# Reading a minibinder interface, swap by swap

The target is a DUF7730 domain-containing protein from the OSLEUM clade.

Target sequence: MALLIEYPLASTRFLCDRPGPSAVLEDTMATQPIPMAPFLRIPPEIRVMIYKLLLKDHDSKILSIRTEDSLTYDRRKHEGRCRSQYRIMSDRFRARSIETTYHLAHNPGIFPSILGVNRMIHHEASHILYSAHTFDFELDVEAVIPFLSDLTPSARSSIKRINIVQRALPYIKDFDRCEWRNVCAFLSKNMELVQLGLGILGGKPATQWGAEDTYEESDFKLISGFEGMEWMRQVAEIKGLQNVDVKAHLQHCPPPCSNAMAFFVNFSASIEKGFAAFLRSQMLAPAF

Starting binder: EEEEISEEDMEKLREAVETLNELAEIVYNYDDDDEFSEEEKEEKLERLKEAYDTIEEIFEKYRGKFDRPFYDAFMNGVSLTKLFIQFRLLERR

Structure prediction before any mutation:
């Protein structure tokens, strides 16, 4: 079956708080002096050292991709944003066309303009940029497919580490369920990921109220079959990983006063334990 | 000018909520010595799915009629109750 999401087959974008590489390349090409050949005569090992200096962030190996829907969005600063439309097909209600803009959320200490110098440098250096960093979307799951689809297949394949956060409990609306399904399918089919970082929102009562009853891996195998837990099975279809990093993002909540709320609290307390073990059992590449 | 929730949809909603509450009471009182047959469990799970799907369908159909805090609290509670019922029916005994 074709993807449920239609994308523009539009141009490849680099990480986007700056003018696109083509603008830099055009300026370079229009005024280019002869000396590009001297740089290419430098041994490849030295060229790679230069690329690493320019394209790897010294302070952090995380590049944050965010959308425009943040409450802190400043409409007066709209440069470098990439706009994509895509369509989500609901299983039960109706298709929706979505317009998503995304951007690099902070200005890392990298100088991606070297990717625009010429095509040989682009080919050599692009892998270093994209393989060196973890691409962190957090809760902005709607930016995953637009960002990745705007890359060349080579650049997309160089991305090895992604972080996302799922707001799965207590309730996920039909639109968000369909979006999650599409993201997990995209990552499974179109990427060569080594690592997935997965944040799960949950609830935690006051610190002295202990979660004595936590769920084990076998419980999550059972829970993954429940109506409403399709998102667990969907992310588990991303296979062949070397690492799955599961983090609980817990909000304070009242002590449970019902069995359903106790289930939620016990689930939440088990995210980094039995749930993580369940995901690793499904998603990691076999030893050997 | 405002579309009211039809009398038919209110009745469907009431019946679905009643079914959810009935199933919750059944599993809350589920004795360790009792065991439903696989057929009985499957029937209860089918009733649960139907009731939940009805609630969600009505809430989506009338999504403009519910204020956001009420919608969130209600759907969160219904969703957790559905998960708890499934856990009780399907956990090993």
């Amino acid at each position: 079956m074709a993807l449920l999401i239609e994308y523009p087959l539009a141009s490849t974008r680099f990480l986007c708080d700056r003018p696109g590489p083509s603008a830099v390349l055009e300026d370079t090409m229009a005024t280019q002096p002869i000396p590009m050949a001297p740089f290419l005569r430098i041994p490849p090992e030295i060229r790679v050292m230069i690329y690493k200096l320019l394209l790897k962030d010294h302070d952090s190996k995380i590049l944050s991709i965010r959308t425009e829907d943040s409450l802190t969005y400043d409409r007066r600063k709209h440069e470098g944003r990439c706009r994509s439309q895509y369509r989500i097909m609901s299983d039960r209600f109706r298709a929706r066309s979505i317009e998503t803009t995304y951007h690099l959320a902070h200005n890392p200490g990298i100088f991606p303009s070297i990717l625009g110098v010429n095509r040989m440098i682009h080919h050599e250096a692009s892998h270093i940029l994209y393989s060196a960093h973890t691409f962190d979307f957090e809760l902005d799951v709607e930016a995953v497919i637009p960002f990745l689809s705007d890359l060349t297949p080579s650049a997309r394949s160089s991305i090895k580490r992604i972080n996302i956060v799922q707001r799965a409990l207590p309730y996920i609306k039909d639109f968000d369920r369909c979006e999650w399904r599409n993201v997990c399918a995209f990552l499974s089919k179109n990427m060569e990921l080594v690592q997935l970082g997965l944040g799960i929102l949950g609830g935690k009562p006051a610190t002295q109220w202990g979660a004595e009853d936590t769920y084990e891996e076998s419980d999550f195998k059972l829970i993954s079959g429940f109506e409403g837990m399709e998102w667990m099975r969907q992310v588990a279809e991303i296979k062949g990983l070397q690492n799955v990093d599961v983090k609980a993002h817990l909000q304070h909540c009242p002590p449970p006063c019902s069995n359903a709320m106790a289930f939620f609290v016990n689930f939440s307390a088990s995210i980094e334990k039995g749930f993580a073990a369940f995901l690793r059992s499904q998603m990691l590449a076999p030893a050997f | 000018e405002e579309e009211e929730i039809s009398e038919e949809d209110m009745e469907k909603l009431r019946e679905a909520v009643e079914t959810l509450n009935e199933l919750a009471e059944i599993v809350y009182n589920y004795d360790d010595d009792d065991e439903f047959s696989e057929e009985e469990k499957e029937e209860k799970l089918e009733r649960l799915k139907e009731a939940y799907d009805t609630i969600e369908e009505i809430f989506e159909k009338y999504r403009g009629k519910f204020d956001r805090p009420f919608y969130d609290a209600f759907m969160n509670g219904v969703s957790l109750t559905k998960l708890f019922i499934q856990f009780r029916l399907l956990e090993r005994r």

All the structures and effects on binding described here come from computer predictions, not laboratory measurements.

## The middle of the third helix

Round 1 tries Asn21Glu + Glu60Asp + Gln86Leu on the starting binder, our first parent. Asn21 in helix 1 and Glu60 in helix 2 have no regular partner on the target. Gln86, in helix 3, rests against the target's Phe226 and Glu227 and hydrogen-bonds to the Glu227 backbone.

Should these swaps be adopted, the target is predicted to be held far more weakly. The variant cannot be placed reliably, so there are no new contacts to read. Losing the hydrogen bond may matter, but any of the swaps could be responsible. The parent stays.

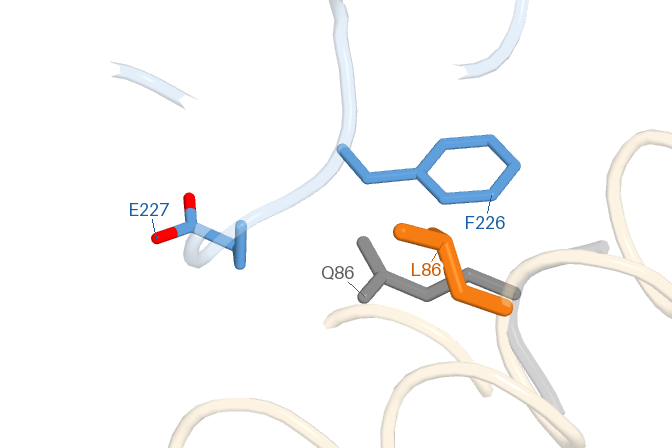
Gln86Leu, laid onto the parent's pose beside target Phe226 and Glu227, with the old side chain in gray, the new one in orange and target residues in blue. Here and below, any dashes link polar atoms that lie close in one sampled model; only those that persist from model to model count as bonds in the text.

Round 2 makes the swap Leu80Trp in helix 3, where the leucine touches the target's Pro170 and Phe264. The binder carrying it is predicted to outperform the parent in binding the target.

Tryptophan keeps those partners, reaches target Leu169, Phe263 and Phe267, and hydrogen-bonds to the Leu169 backbone, while several other contacts rearrange. Its broad ring probably fills a hydrophobic space that leucine only partly occupies. Leu80Trp is carried forward.

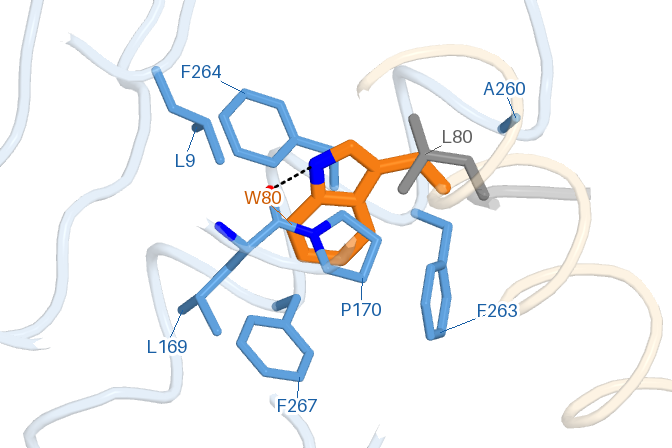
Leu80Trp among target residues including Leu169, Pro170, Phe263, Phe264 and Phe267.

Round 3 combines Tyr28Val + Phe87Glu + Leu90Tyr. Tyr28, in helix 1, touches target Asn259. In helix 3, Phe87 nestles among the target's Tyr215, Asp219, Leu222, Ile223, Phe226 and Phe263, and Leu90 lies against target Leu222 and Phe226.

When these swaps are applied, binding is expected to weaken sharply. The binder takes a different pose, with its Val28 beside target His58 and Asp59, and its Glu87 and Tyr90 without lasting partners. A plausible cause is the cost of burying a negative charge in a greasy pocket, though this round cannot separate the swaps. None is kept.

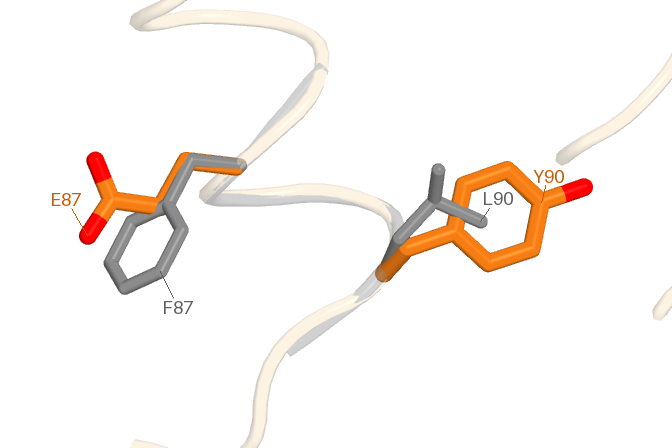
Phe87Glu and Leu90Tyr, with the parent laid onto the new pose and no target residue near enough to draw.

Round 4 tries Ser79Ala, at a helix 3 position that touches the target's Pro170 and Tyr171. Applied to this binder, the swap is predicted to benefit binding.

Alanine touches only Pro170. Elsewhere, binder Asn76 gains contact with target Leu169 and a hydrogen bond to the Tyr171 backbone, binder Glu56 settles against Tyr171, and binder Trp80 lets go of Leu169. Alanine favors helices and has no hydroxyl to bury, which may help the helix seat against this target loop. Ser79Ala joins the parent.

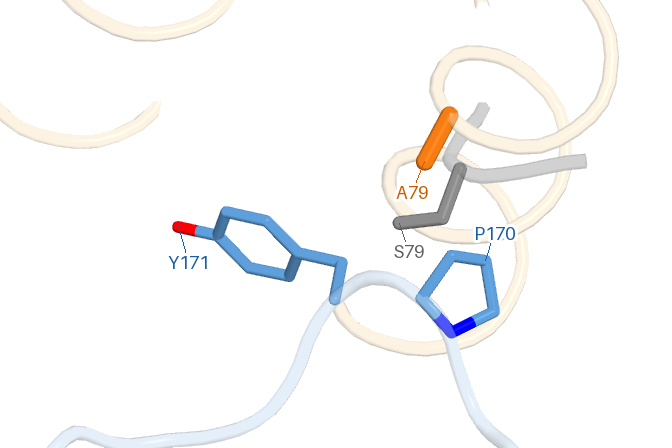
Ser79Ala next to target Pro170 and Tyr171.

## Toward the binder's tail

Round 5 makes the single swap Phe87Val. In the current parent, this ring is surrounded by the target's Tyr215, Asp219, Leu222, Ile223 and Phe263. With the swap applied, predicted binding is greatly reduced.

Valine touches target Ile223, Phe226 and Phe263 but falls short of Tyr215, Asp219 and Leu222. Since valine is also hydrophobic, the pocket seems to need size and reach as well as greasiness. The binder keeps Phe87.

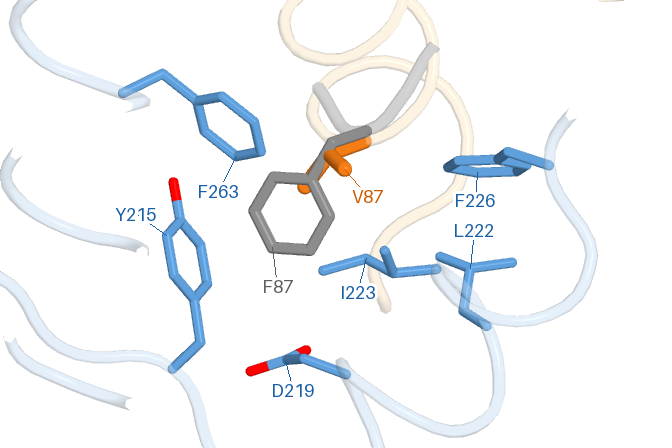
Phe87Val with target Tyr215, Asp219, Leu222, Ile223, Phe226 and Phe263.

Round 6 tests Glu91Tyr in the loop after helix 3, where the glutamate sits near another negative charge, target Asp219. Should this swap be adopted, the target is expected to be held more weakly.

Tyrosine removes the repulsion, hydrogen-bonds to target Ser218 and Asp219, and leans on Asp219 and Leu222. All of that looks favorable, so the contacts do not explain the result. The swap is dropped.

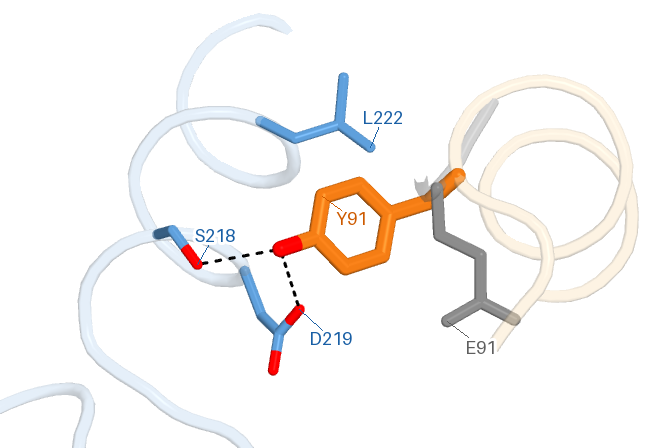
Glu91Tyr beside target Ser218, Asp219 and Leu222.

## The Asn259 patch and the charged edges

Round 7 tries Phe84Tyr in helix 3, where the ring lies across the target's Asn259, Ala260 and Phe263. The resulting binder roughly matches the parent in predicted binding.

Tyrosine touches the same residues, and its hydroxyl gains no hydrogen bond to the target. There appears to be room for the extra group but little use for it, and the parent is unchanged.

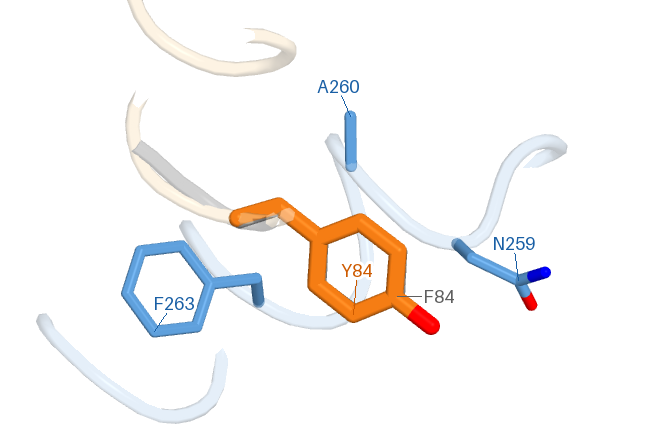
Phe84Tyr against target Asn259, Ala260 and Phe263.

Round 8 brings Arg68Glu + Tyr71Phe + Glu91Arg. Early in helix 3, Arg68 sits near the similarly positive target Lys173, while Tyr71 touches and hydrogen-bonds to target Tyr171. In the binder's tail, Glu91 still faces target Asp219. When the swaps are applied together, modelled binding strengthens.

Glu68 forms a salt bridge with target Lys173. Arg91 forms salt bridges with target Asp213 and Asp219 and lies along Tyr215. Phe71 stays against target Tyr171, which now hydrogen-bonds to the binder's Glu56 and Glu60. Turning repulsion into attraction at both ends of the helix is a likely explanation, although no swap can be credited alone. All three enter the parent.

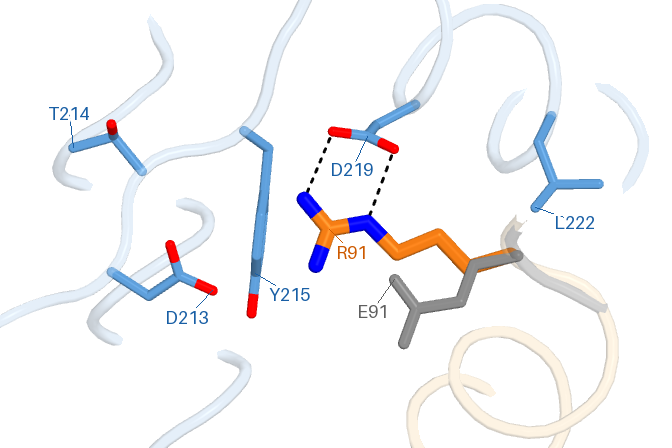
Glu91Arg with target Asp213, Thr214, Tyr215, Asp219 and Leu222.

Round 9 repeats Phe84Tyr on this new parent, whose Phe84 still meets target Asn259, Ala260 and Phe263. Applied here, the swap is predicted to be about neutral for binding.

The ring keeps its partners, and binder Asp53 comes near the like charge of target Glu227. Again the hydroxyl seems to add nothing, so Phe84 stays.

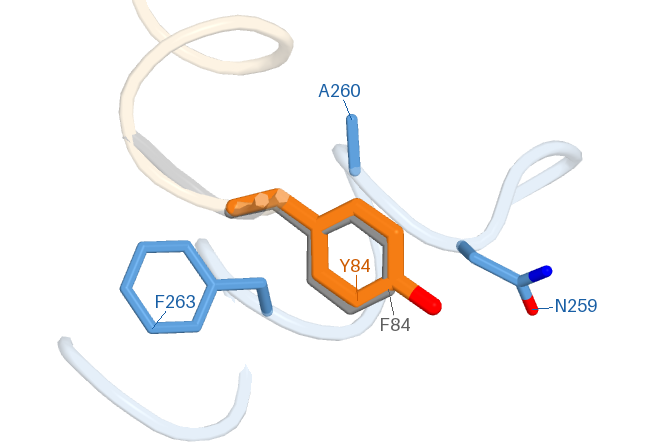
Phe84Tyr in round 9, beside target Asn259, Ala260 and Phe263.

Round 10 tries Phe84Ala, removing the ring that covers those same target residues. With this swap applied, computed binding is essentially maintained.

Alanine touches only target Phe263. Among other shifts, binder Lys49 gains a salt bridge with target Glu227, binder Phe87 reaches target Phe226, and binder Glu56 loses its hydrogen bond to target Tyr171. Either the ring contributes little or the rearrangement makes up for it. The swap is not carried forward.

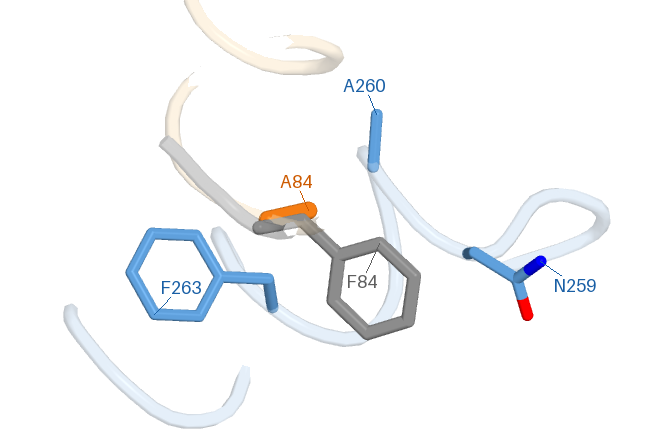
Phe84Ala facing target Asn259, Ala260 and Phe263.

## Around the target's Pro170 and Tyr171

Round 11 tests Leu83Met in helix 3, where leucine fits between the target's Pro170, Phe226 and Met229. Should it be adopted, the target is predicted to be held about equally tightly.

Methionine has the same neighbors. Target Phe226 trades binder Leu90 for Phe87, and binder Trp80 loses touch with target Met229. The two similarly sized hydrophobic side chains probably do the same job, and the parent keeps leucine.

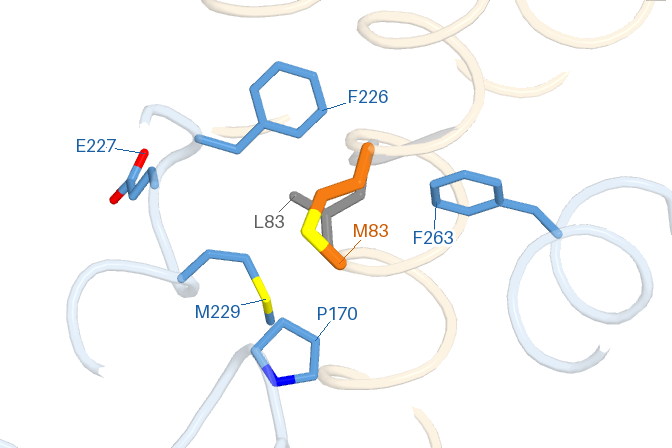
Leu83Met among target Pro170, Phe226, Glu227, Met229 and Phe263.

Round 12 combines Phe71Tyr + Ala73Gly + Arg93Lys. In helix 3, Phe71 rests on target Tyr171 and Ala73 has no consistent target partner. Arg93, at the binder's tip, forms a salt bridge with target Asp213. The binder carrying these swaps is predicted to underperform the parent.

Tyr71 only grazes target Ile172 and Lys173, and neither Gly73 nor Lys93 holds a stable contact. Binder Glu56 and Glu60 also lose their hydrogen bonds to target Tyr171. That disturbed network, the missing salt bridge and glycine's tendency to loosen helices could each contribute. The parent stands.

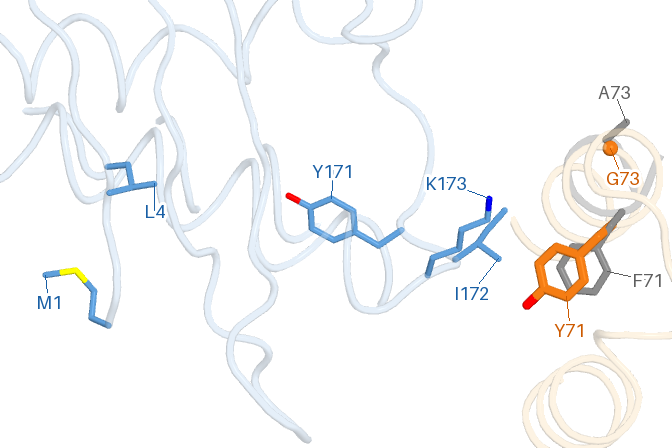
Phe71Tyr and Ala73Gly with target residues including Tyr171, Ile172 and Lys173.

## Beside the target's Asn259 and Phe226

Round 13 makes the swap Tyr28Phe, where helix 1 meets target Asn259. When it is applied, binding is expected to persist largely unchanged. Phenylalanine makes the same contact, suggesting that the hydroxyl is dispensable. The parent retains Tyr28.

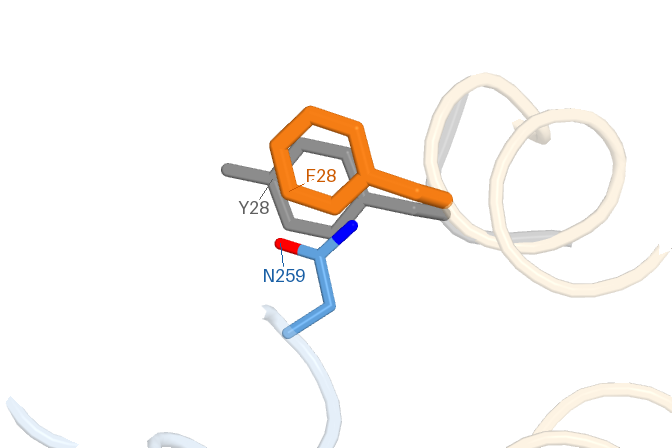
Tyr28Phe beside target Asn259.

Round 14 tries Gln86Glu in helix 3, where the glutamine now touches only target Phe226. Applied to this binder, the swap is predicted to make little difference to binding.

Glutamate lies against Phe226 too, probably because the two side chains have nearly the same shape. This parent therefore seems not to need the amide, which leaves the cause of the round 1 result open. Gln86 stays.

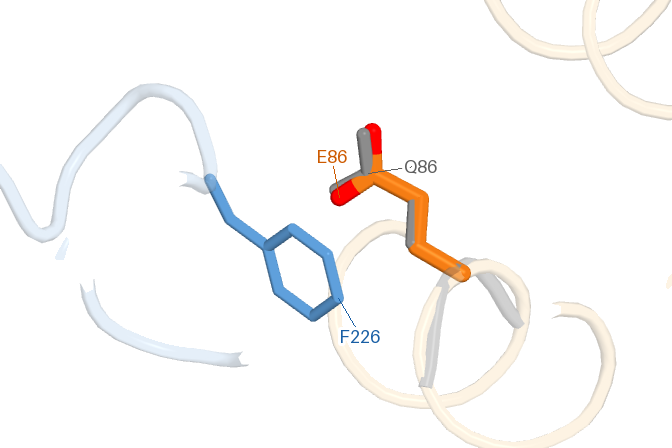
Gln86Glu beside target Phe226.

## The whole interface

The best design is the parent established in round 8, carrying Arg68Glu + Tyr71Phe + Ser79Ala + Leu80Trp + Glu91Arg. It is predicted to bind far better than the starting binder, and its interface is modelled with confidence.

Final binder: EEEEISEEDMEKLREAVETLNELAEIVYNYDDDDEFSEEEKEEKLERLKEAYDTIEEIFEKYRGKFDEPFFDAFMNGVAWTKLFIQFRLLRRR

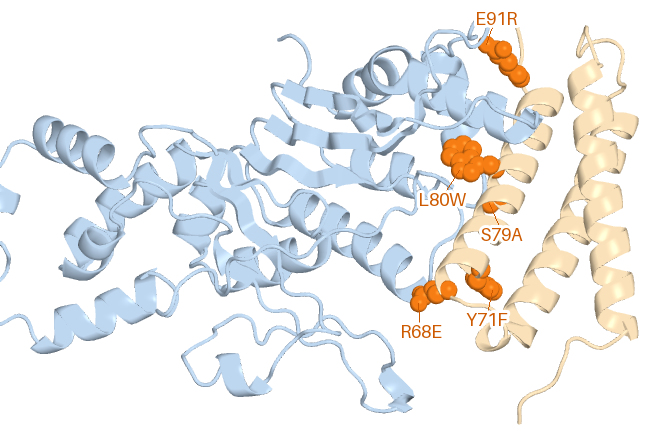
The final complex, with the target in pale blue, the binder in pale orange and side chains that differ from the start as orange spheres.

The predictions favor a binder that presents a hydrophobic face along helix 3, anchored by large aromatic side chains. Trp80 spans the target's Pro170 and its cluster of Phe263, Phe264 and Phe267, while Phe87 fills the pocket lined by target Tyr215, Leu222 and Ile223. On the same helix, position 79 does better with alanine than serine, and position 83 accepts leucine or methionine.

At the edges, the predictions favor complementary charges: Glu68 opposite target Lys173, and Arg91 and Arg93 by the target's acidic patch at Asp213 and Asp219. Target Tyr171 is met by the binder's Phe71 and by hydrogen bonds from Glu56 and Glu60. These preferences come from combined swaps, so each is less certain. Binder position 84 tolerates tyrosine or alanine, 28 tolerates phenylalanine, and 86 tolerates glutamate.

The clearest things to avoid in the binder are shrinking Phe87 and placing tyrosine at 91. A charge at 87, leucine at 86, glycine at 73 and lysine at 93 also deserve caution, though each appears only within a combination predicted to weaken binding.